The target was a bacterial putative pterin-4-alpha-carbinolamine dehydratase.

Target sequence: MKPLLDLATVTEQLARRSGWCISSNHKVIEKSFVFDTFPAAFSFMTRVAFWAECNDHHPDWRNVYNRVEVRLTTHDSGGLTQNDLDLAQMMDTLIEA

Starting nanobody: EVQLVESGGGLVKPGGSLRLSCAASGRTISSFHLAWFRQAPGKEREFVSAIYNDGKTLYADSVKGRFTISRDNAKNSLYLQMNSLRAEDTAVYYCAALPVSKDDDVPPSNNYWGQGTLVTVSS

The two are predicted to dock like this:
């Protein structure tokens, strides 16, 4: 089971990113990704799915048309772990041009 | 949009004290986790302290016991009381507002940063 991150680490790393929100209970980070088209949104999810399977860490997310709403947490640990921050970084890397 | 303006910086001798303020406008700070960061010349910006919207406080190890963060939602302001200042505390101090995740429909929102206030600790 991955250890929980201290909140100072979470705060520092998320301050460097754009669009990630920390939940009120400090256990979840969330971001909404918006694309030009549905195929672009679905392609993003497909690329994330490859990483998620390789790393055995999967987002809690939903897709409505061109938007993907992502929630990251480590359910078995009961909060945020490095896996959550790594997945957040991977997702951001996919949309950086 | 939120605008953040820091004040209270200045020149102080080692062992002295300063109180930094960060005034917010545009939106209430009750919807944010708030933090102080600092950047010394030639170094990366580093975390100093945070106060979450539920009142939980966090401190970097280098400032624990010397710095106290607080917020006043009625005055829409964030504070950092800095005691027992050392030369290594010399930096530009930035306040930041990090959005809180709620069930409300919040558009993609960036972290907000102030322009910074310079603190110089020197004999």
């Amino acid at each position: 089971m991955k250890p929980l991150l201290d909140l100072a680490t979470v705060t520092e790393q998320l301050a460097r990113r754009s669009g990630w929100c920390i939940s009120s209970n400090h256990k979840v980070i969330e971001k909404s990704f918006v694309f030009d088209t549905f195929p672009a949104a679905f392609s993003f999810m497909t690329r994330v799915a490859f990483w998620a399977e390789c790393n055995d860490h999967h987002p809690d997310w939903r897709n409505v048309y061109n938007r993907v709403e992502v929630r990251l947490t480590t359910h078995d640990s009961g909060g945020l772990t490095q896996n959550d921050l790594d997945l957040a970084q991977m997702m951001d890397t996919l949309i950086e041009a | 949009e939120v605008q953040l303006v820091e004040s209270g910086g200045g020149l102080v001798k080692p062992g002295g004290s300063l109180r930094l303020s960060c005034a917010a406008s545009g939106r209430t700070i009750s919807s944010f986790h708030l933090a102080w960061f600092r950047q010394a010349p030639g170094k990366e910006r580093e975390f100093v302290s945070a106060i979450y919207n539920d009142g939980k406080t966090l401190y970097a190890d280098s400032v624990k016991g010397r710095f106290t963060i607080s917020r006043d939602n009625a005055k829409n302001s964030l504070y950092l009381q800095m005691n027992s200042l050392r030369a290594e505390d010399t930096a530009v101090y930035y306040c930041a507002a990090l959005p809180v995740s709620k069930d409300d429909d919040v558009p993609p929102s960036n972290n907000y940063w102030g322009q910074g206030t310079l603190v110089t600790v020197s004999s």

Every structure and binding outcome here came from computation, not from experiment.

## Candidate 1: L98W/N110S

In the nanobody's CDR3, L98 rested on the target's helical A15, and N110 hydrogen-bonded to target S18. Combining L98W with N110S was predicted to be very harmful. No reliable binding pose emerged. Tryptophan may have been too bulky beside the helix, but its effect could not be separated from the shortening at 110.

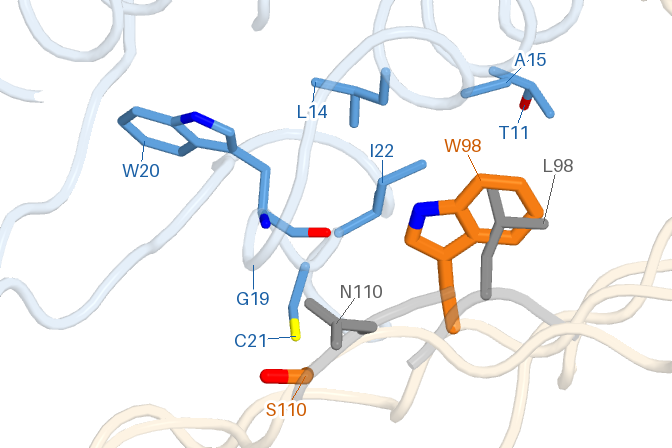
L98W/N110S near target A15, G19 and W20, with old side chains in gray, new ones in orange and target residues in blue. Here and below, any dashes link polar atoms that lie close in one sampled model; the discussion ignores those that don't recur across predictions.

## Candidate 2: Y52R/N111L

Y52 in CDR2 hydrogen-bonded to target T11 and lay against I22 and H26, while N111 in CDR3 bonded to the target backbone at L14, A15 and R17. With Y52R/N111L, predicted affinity fell sharply, and the nanobody could not be placed with confidence. Leucine's side chain cannot form hydrogen bonds and arginine lacks an aromatic ring, so either mutation could have been responsible.

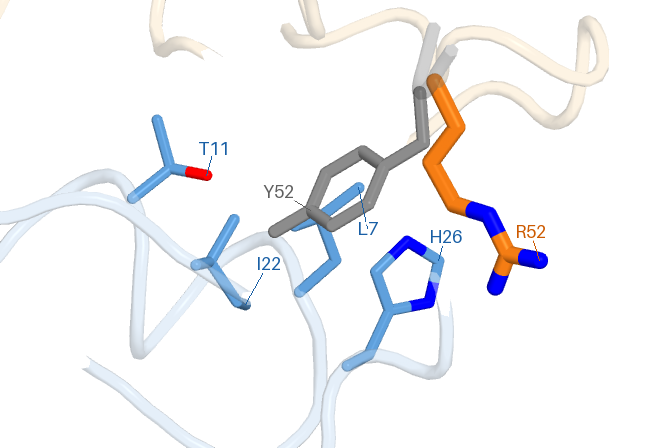
Y52R beside target L7, T11, I22 and H26.

## Candidate 3: Y52R/S101N

Here Y52R was paired with a mutation of CDR3's S101, which made a backbone-to-backbone hydrogen bond with target I22 and also bonded to target E30. Predicted affinity again dropped far below that of the start, with no trustworthy pose. The shared arginine was a natural suspect, although it was never tested alone.

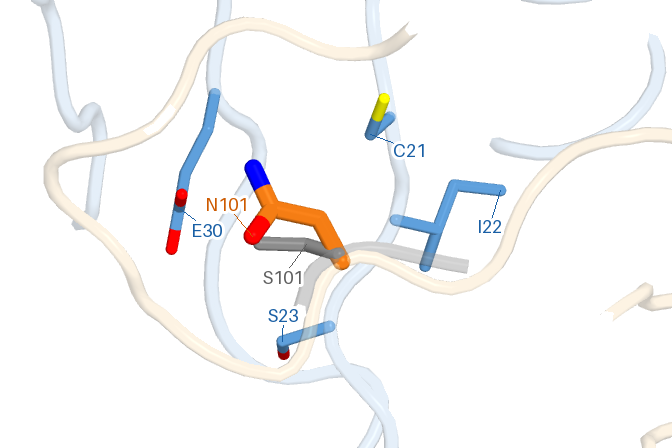
S101N, overlaid on the earlier design's pose, with target C21, I22, S23 and E30.

## Candidate 4: L98V/P99F

These mutations replaced CDR3 neighbors: L98, on target A15, and P99, which touched target C21 and paired its backbone with that of I22. The combination was predicted to be harmful. Its binding geometry was uncertain, but losing proline's rigidity or leucine's reach could have unsettled this stretch of the loop.

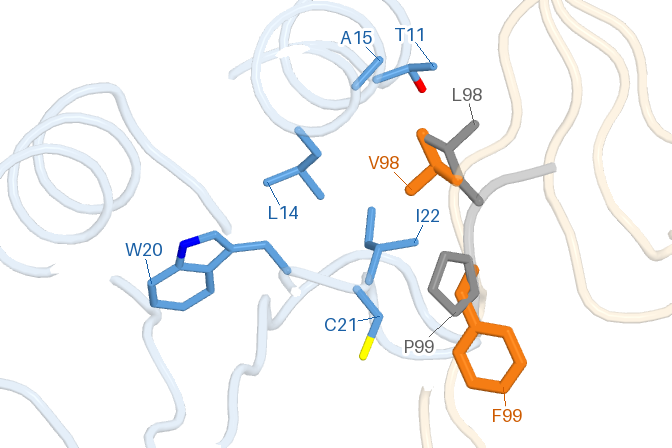
L98V/P99F with target A15, C21 and I22.

## Candidate 5: N53H/L98K

N53 in CDR2 only grazed target S24, whereas L98 supplied a nonpolar contact with target A15. Introducing histidine and lysine brought a large fall in predicted affinity. There was no dependable pose to inspect, though burying lysine's charge against the helix would plausibly have been costly.

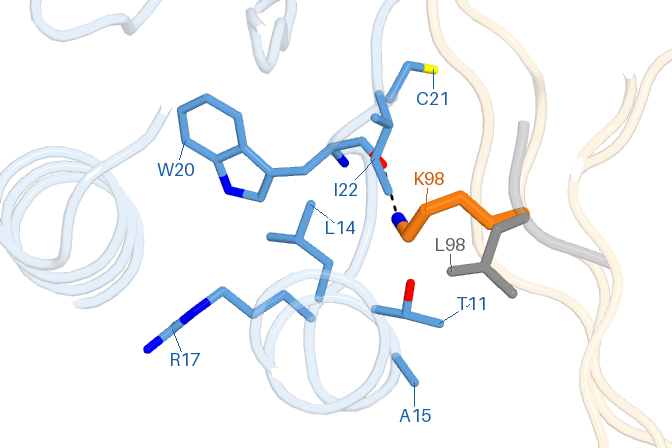
L98K among target T11, L14, A15 and W20.

## Candidate 6: D54Q/N110Y

Two hydrogen-bonding residues were enlarged: D54 in CDR2, the partner of target H26, and N110 in CDR3, the partner of target S18. This was predicted to be strongly harmful, so the starting design remained the current lead. The modelled complex was too uncertain to show why.

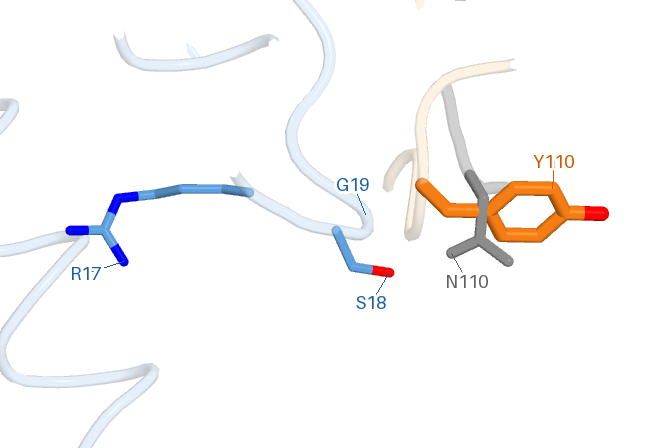
N110Y, superimposed on the earlier design's pose, near target R17, S18 and G19.

## Candidate 7: L58V/V106I

L58 in CDR2 leaned on target L7, and V106 in CDR3 had no consistent partner. Predicted affinity rose with L58V/V106I, making this the current lead. V58 touched both L7 and A8 of the target, I106 still made no stable contact, and nanobody Y52 gained a hydrogen bond to the backbone of target L7. The shorter valine may have let CDR2 settle closer to the helix.

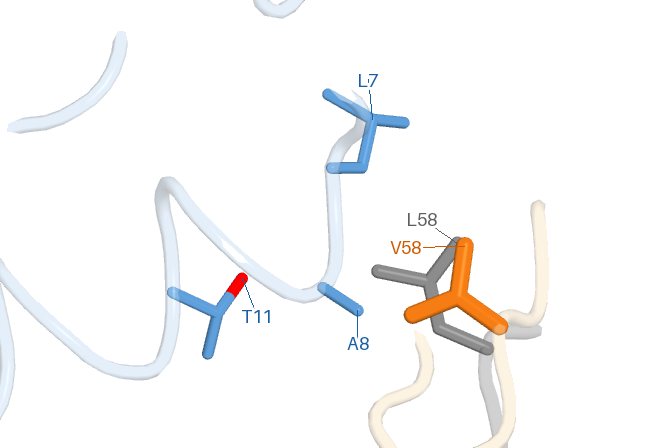
L58V next to target L7, A8 and T11.

## Candidate 8: V58W/S101G

V58, against target L7 and A8, became tryptophan, while S101, against target I22 and E30, became glycine. Relative to the current lead, predicted affinity fell. W58 touched only target L7, and G101 kept the backbone bond but lost target E30. Nanobody K56 also came away from target L7 and H26, perhaps displaced by the large indole nearby.

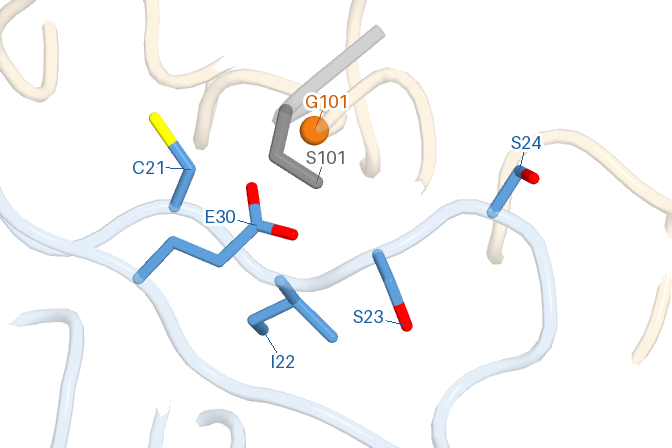
S101G with target I22, S23 and E30.

## Candidate 9: S101T/P108T

Threonine replaced both S101, the partner of target I22 and E30, and P108, a CDR3 residue without a lasting target contact. The pair was predicted to be harmless but offered no gain, and it was not kept. T101 reproduced serine's contacts, suggesting there was room for an extra methyl group.

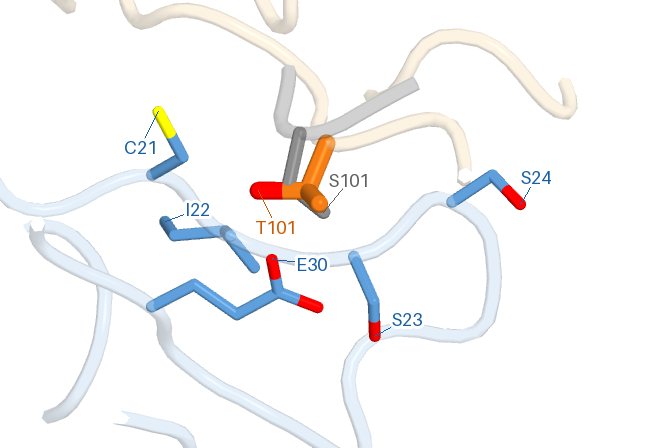
S101T beside target C21, I22 and E30.

## Candidate 10: Y52F/P107E

Y52 sat against target L7 and H26 and hydrogen-bonded to T11 and the L7 backbone. P107 in CDR3 had no regular partner. Y52F/P107E was predicted to be helpful and became the current lead.

F52 retained the packing without the hydrogen bonds, and E107 merely brushed target S32. Nanobody L98 gained contact with target L14, while N110 lost its bond to target S18. Tyrosine's hydroxyl may not have repaid the cost of leaving water, although P107E could also have contributed.

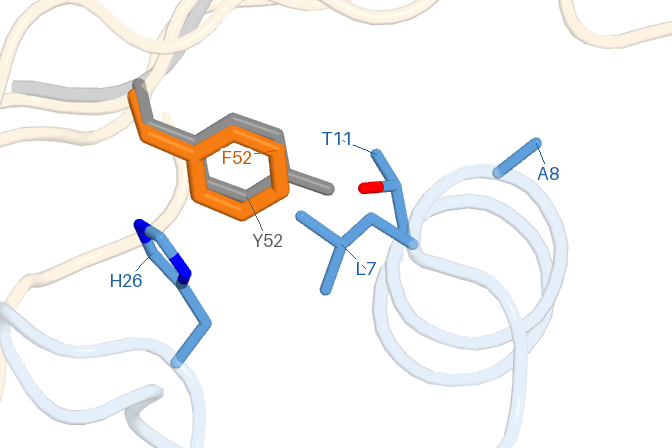
Y52F with target L7, A8, T11 and H26.

## Candidate 11: K56D/S101T

K56 in CDR2 lay along target L7 and H26, and S101 contacted target I22, S23 and E30. Predicted affinity held roughly level with K56D/S101T, so the current lead stayed. D56 hydrogen-bonded to target H26, and T101 nestled against target C21, I22, S23 and E30. Gains may have been offset by losses, including contacts that nanobody I106 had by then formed with target K31 and S32.

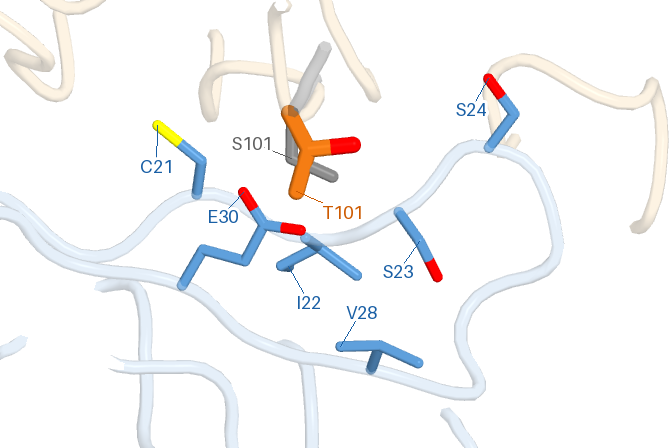
S101T among target C21, I22, S23 and E30.

## Candidate 12: F52W/L98F

Both mutations added bulk, at F52 against target L7 and H26, and at L98 against target T11, L14 and A15. Predicted affinity fell steeply. W52 additionally reached target I22, but F98 lost target L14, and nanobody N111 lost its bond to the backbone of target A15. The larger rings may have propped the nanobody away from the helix.

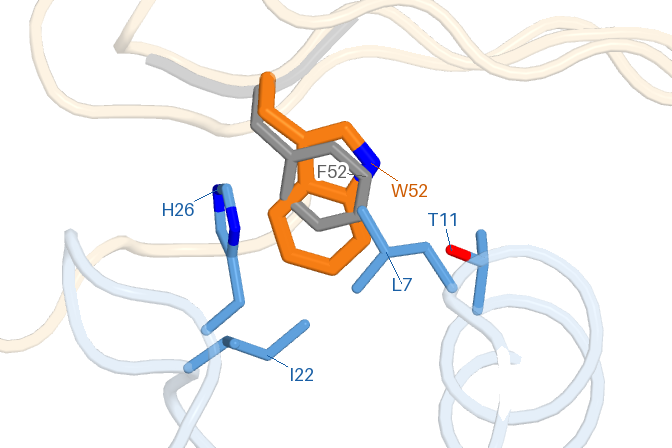
F52W beside target L7, T11, I22 and H26.

## Candidate 13: I106Y/N111D

In the current lead, I106 touched target E30, K31, S32 and E69, and N111 still bonded to the target backbone at L14, A15 and R17. I106Y/N111D was predicted to be severely harmful, and no convincing pose was found. Asparagine can donate hydrogen bonds to the carbonyls exposed at a helix end, whereas charged aspartate cannot. That was a plausible cause, though tyrosine's bulk could not be excluded.

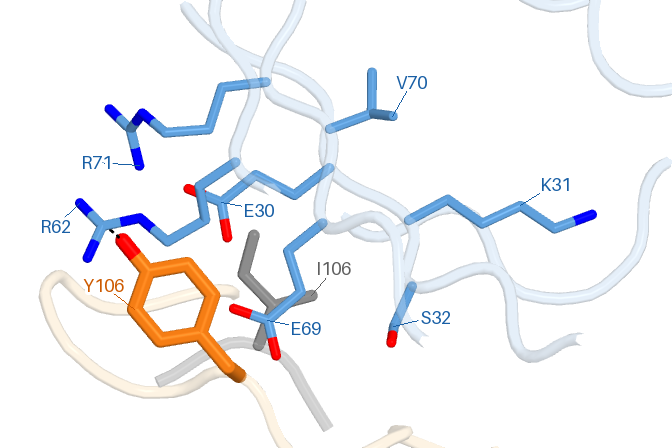
I106Y near target E30, K31, S32 and E69.

## Candidate 14: F52V/S109N

F52 covered target L7 and H26, while S109 in CDR3 skimmed target G19 and C21. Swapping in valine and asparagine lowered predicted affinity greatly. V52 kept the same partners, but N109 had none, and nanobody D54 and K56 lost their hydrogen bond and packing, respectively, with target H26. A six-membered ring at 52 may have helped organize that corner.

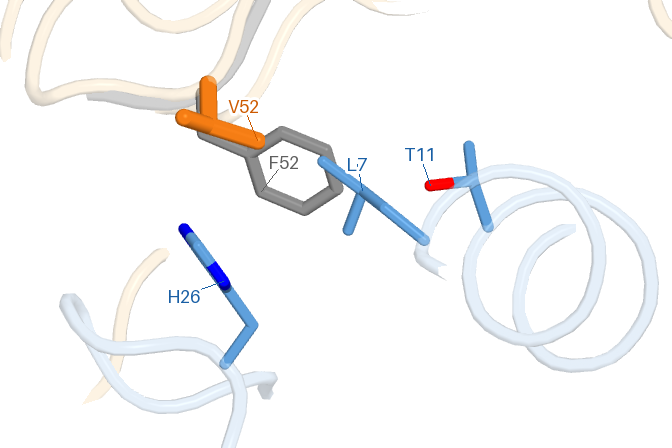
F52V with target L7, T11 and H26.

## Candidate 15: F52Y/I106P

This candidate restored tyrosine at 52, beside target L7 and H26, and put proline in place of I106, which touched target E30 to S32 and E69. The mutations were predicted to be harmful. Y52 recovered its hydrogen bonds, but P106 had no stable contact and nanobody L98 lost target L14. This fit a preference for phenylalanine at 52, although proline might also have distorted CDR3.

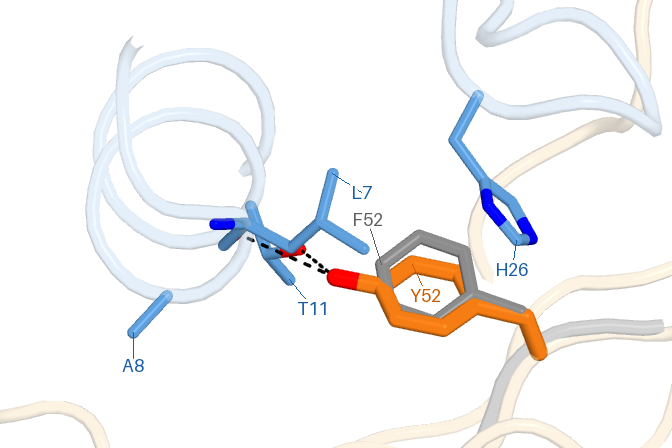
F52Y next to target L7, A8, T11 and H26.

## Candidate 16: N53T/D54H

Within CDR2, N53 lightly touched target S24, and D54 both bonded to and rested on target H26. Predicted affinity fell with N53T/D54H. T53 remained peripheral, H54 traded target H26 for S24, and nanobody L98 lost target L14. Histidine may have been a poorer neighbor for the target's histidine than the compact aspartate.

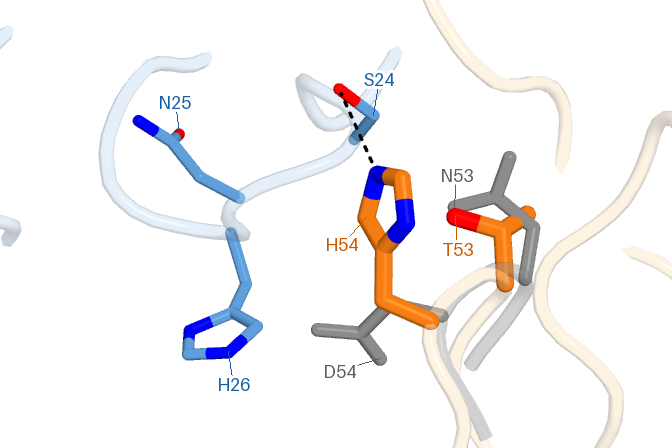
N53T/D54H beside target S24, N25 and H26.

## Candidate 17: D54S/S109T

Serine replaced D54 at target H26, and threonine replaced S109 at the edge of target G19 and C21. Together they were predicted to be harmful. S54 kept a hydrogen bond to target H26, and T109 gained packing on both target residues plus a backbone bond to G19. Lost packing, by residue 54 on target H26, L98 on target L14 and I106 on target K31 and S32, may have outweighed those gains.

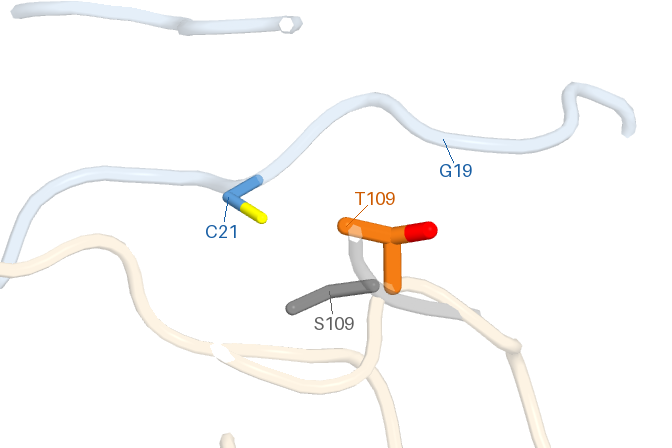
S109T with target G19 and C21.

## Candidate 18: H33F/I106N

H33 in CDR1 touched target I22 and hydrogen-bonded to the backbone of I22 and S23. I106 lay across target E30 to S32 and E69. With H33F/I106N, predicted affinity rose, and both mutations were kept.

F33 spanned target T11 and I22, while N106 only grazed target R67. Framework E44 gained a salt bridge to target R16, and S101 added a bond to the backbone of target I22, although D54 no longer bonded to target H26. Nonpolar packing at 33 may have suited this surface, but neither mutation was tested alone.

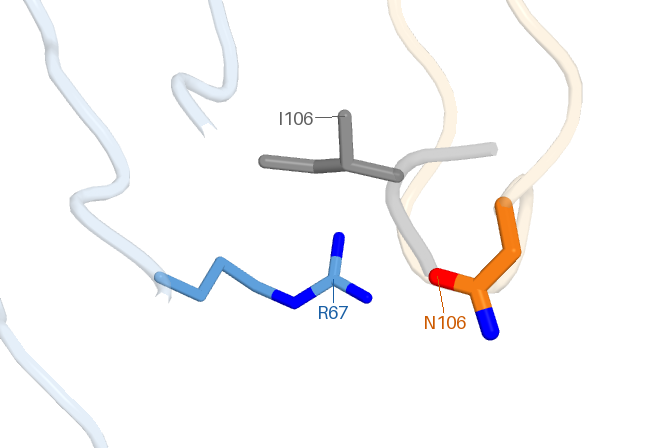
I106N near target R67, with the old nanobody overlaid on the new pose.

## The best design and what the target favored

Candidate 18 was the best overall, differing from the start by H33F/Y52F/L58V/V106N/P107E. Its predicted affinity was far higher, and its interface was modelled with moderate confidence.

Final nanobody: EVQLVESGGGLVKPGGSLRLSCAASGRTISSFFLAWFRQAPGKEREFVSAIFNDGKTVYADSVKGRFTISRDNAKNSLYLQMNSLRAEDTAVYYCAALPVSKDDDNEPSNNYWGQGTLVTVSS

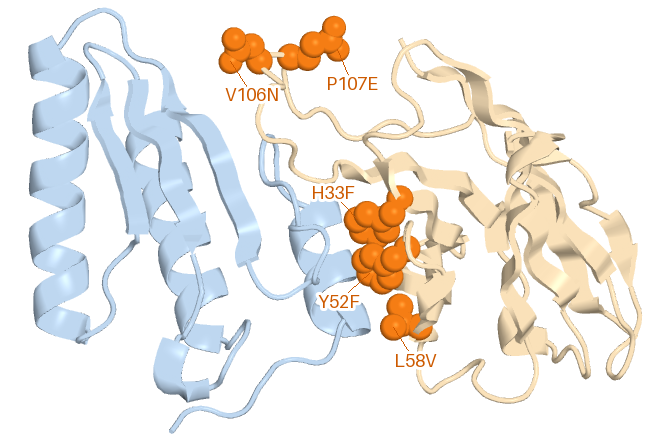
The whole final complex, with the target in pale blue, the nanobody in pale orange and side chains that differ from the start as orange spheres.

The predictions favored a largely nonpolar face against the target's helix and I22: phenylalanine at nanobody positions 33 and 52, a compact valine at 58 and leucine at 98, supported by framework F37, F47 and W113. The polar anchors were P99 and a small hydroxyl residue at 101, both pairing with the backbone of target I22, and asparagine at 111, bonding to the helix end.

Because mutations came in pairs, individual preferences remained inferences. The predictions disfavored candidates with arginine, valine or tryptophan at 52, an aromatic, lysine or valine at 98, or a side chain unable to donate hydrogen bonds at 111. Close fit appeared to matter more than simply adding bulk or hydrogen bonds.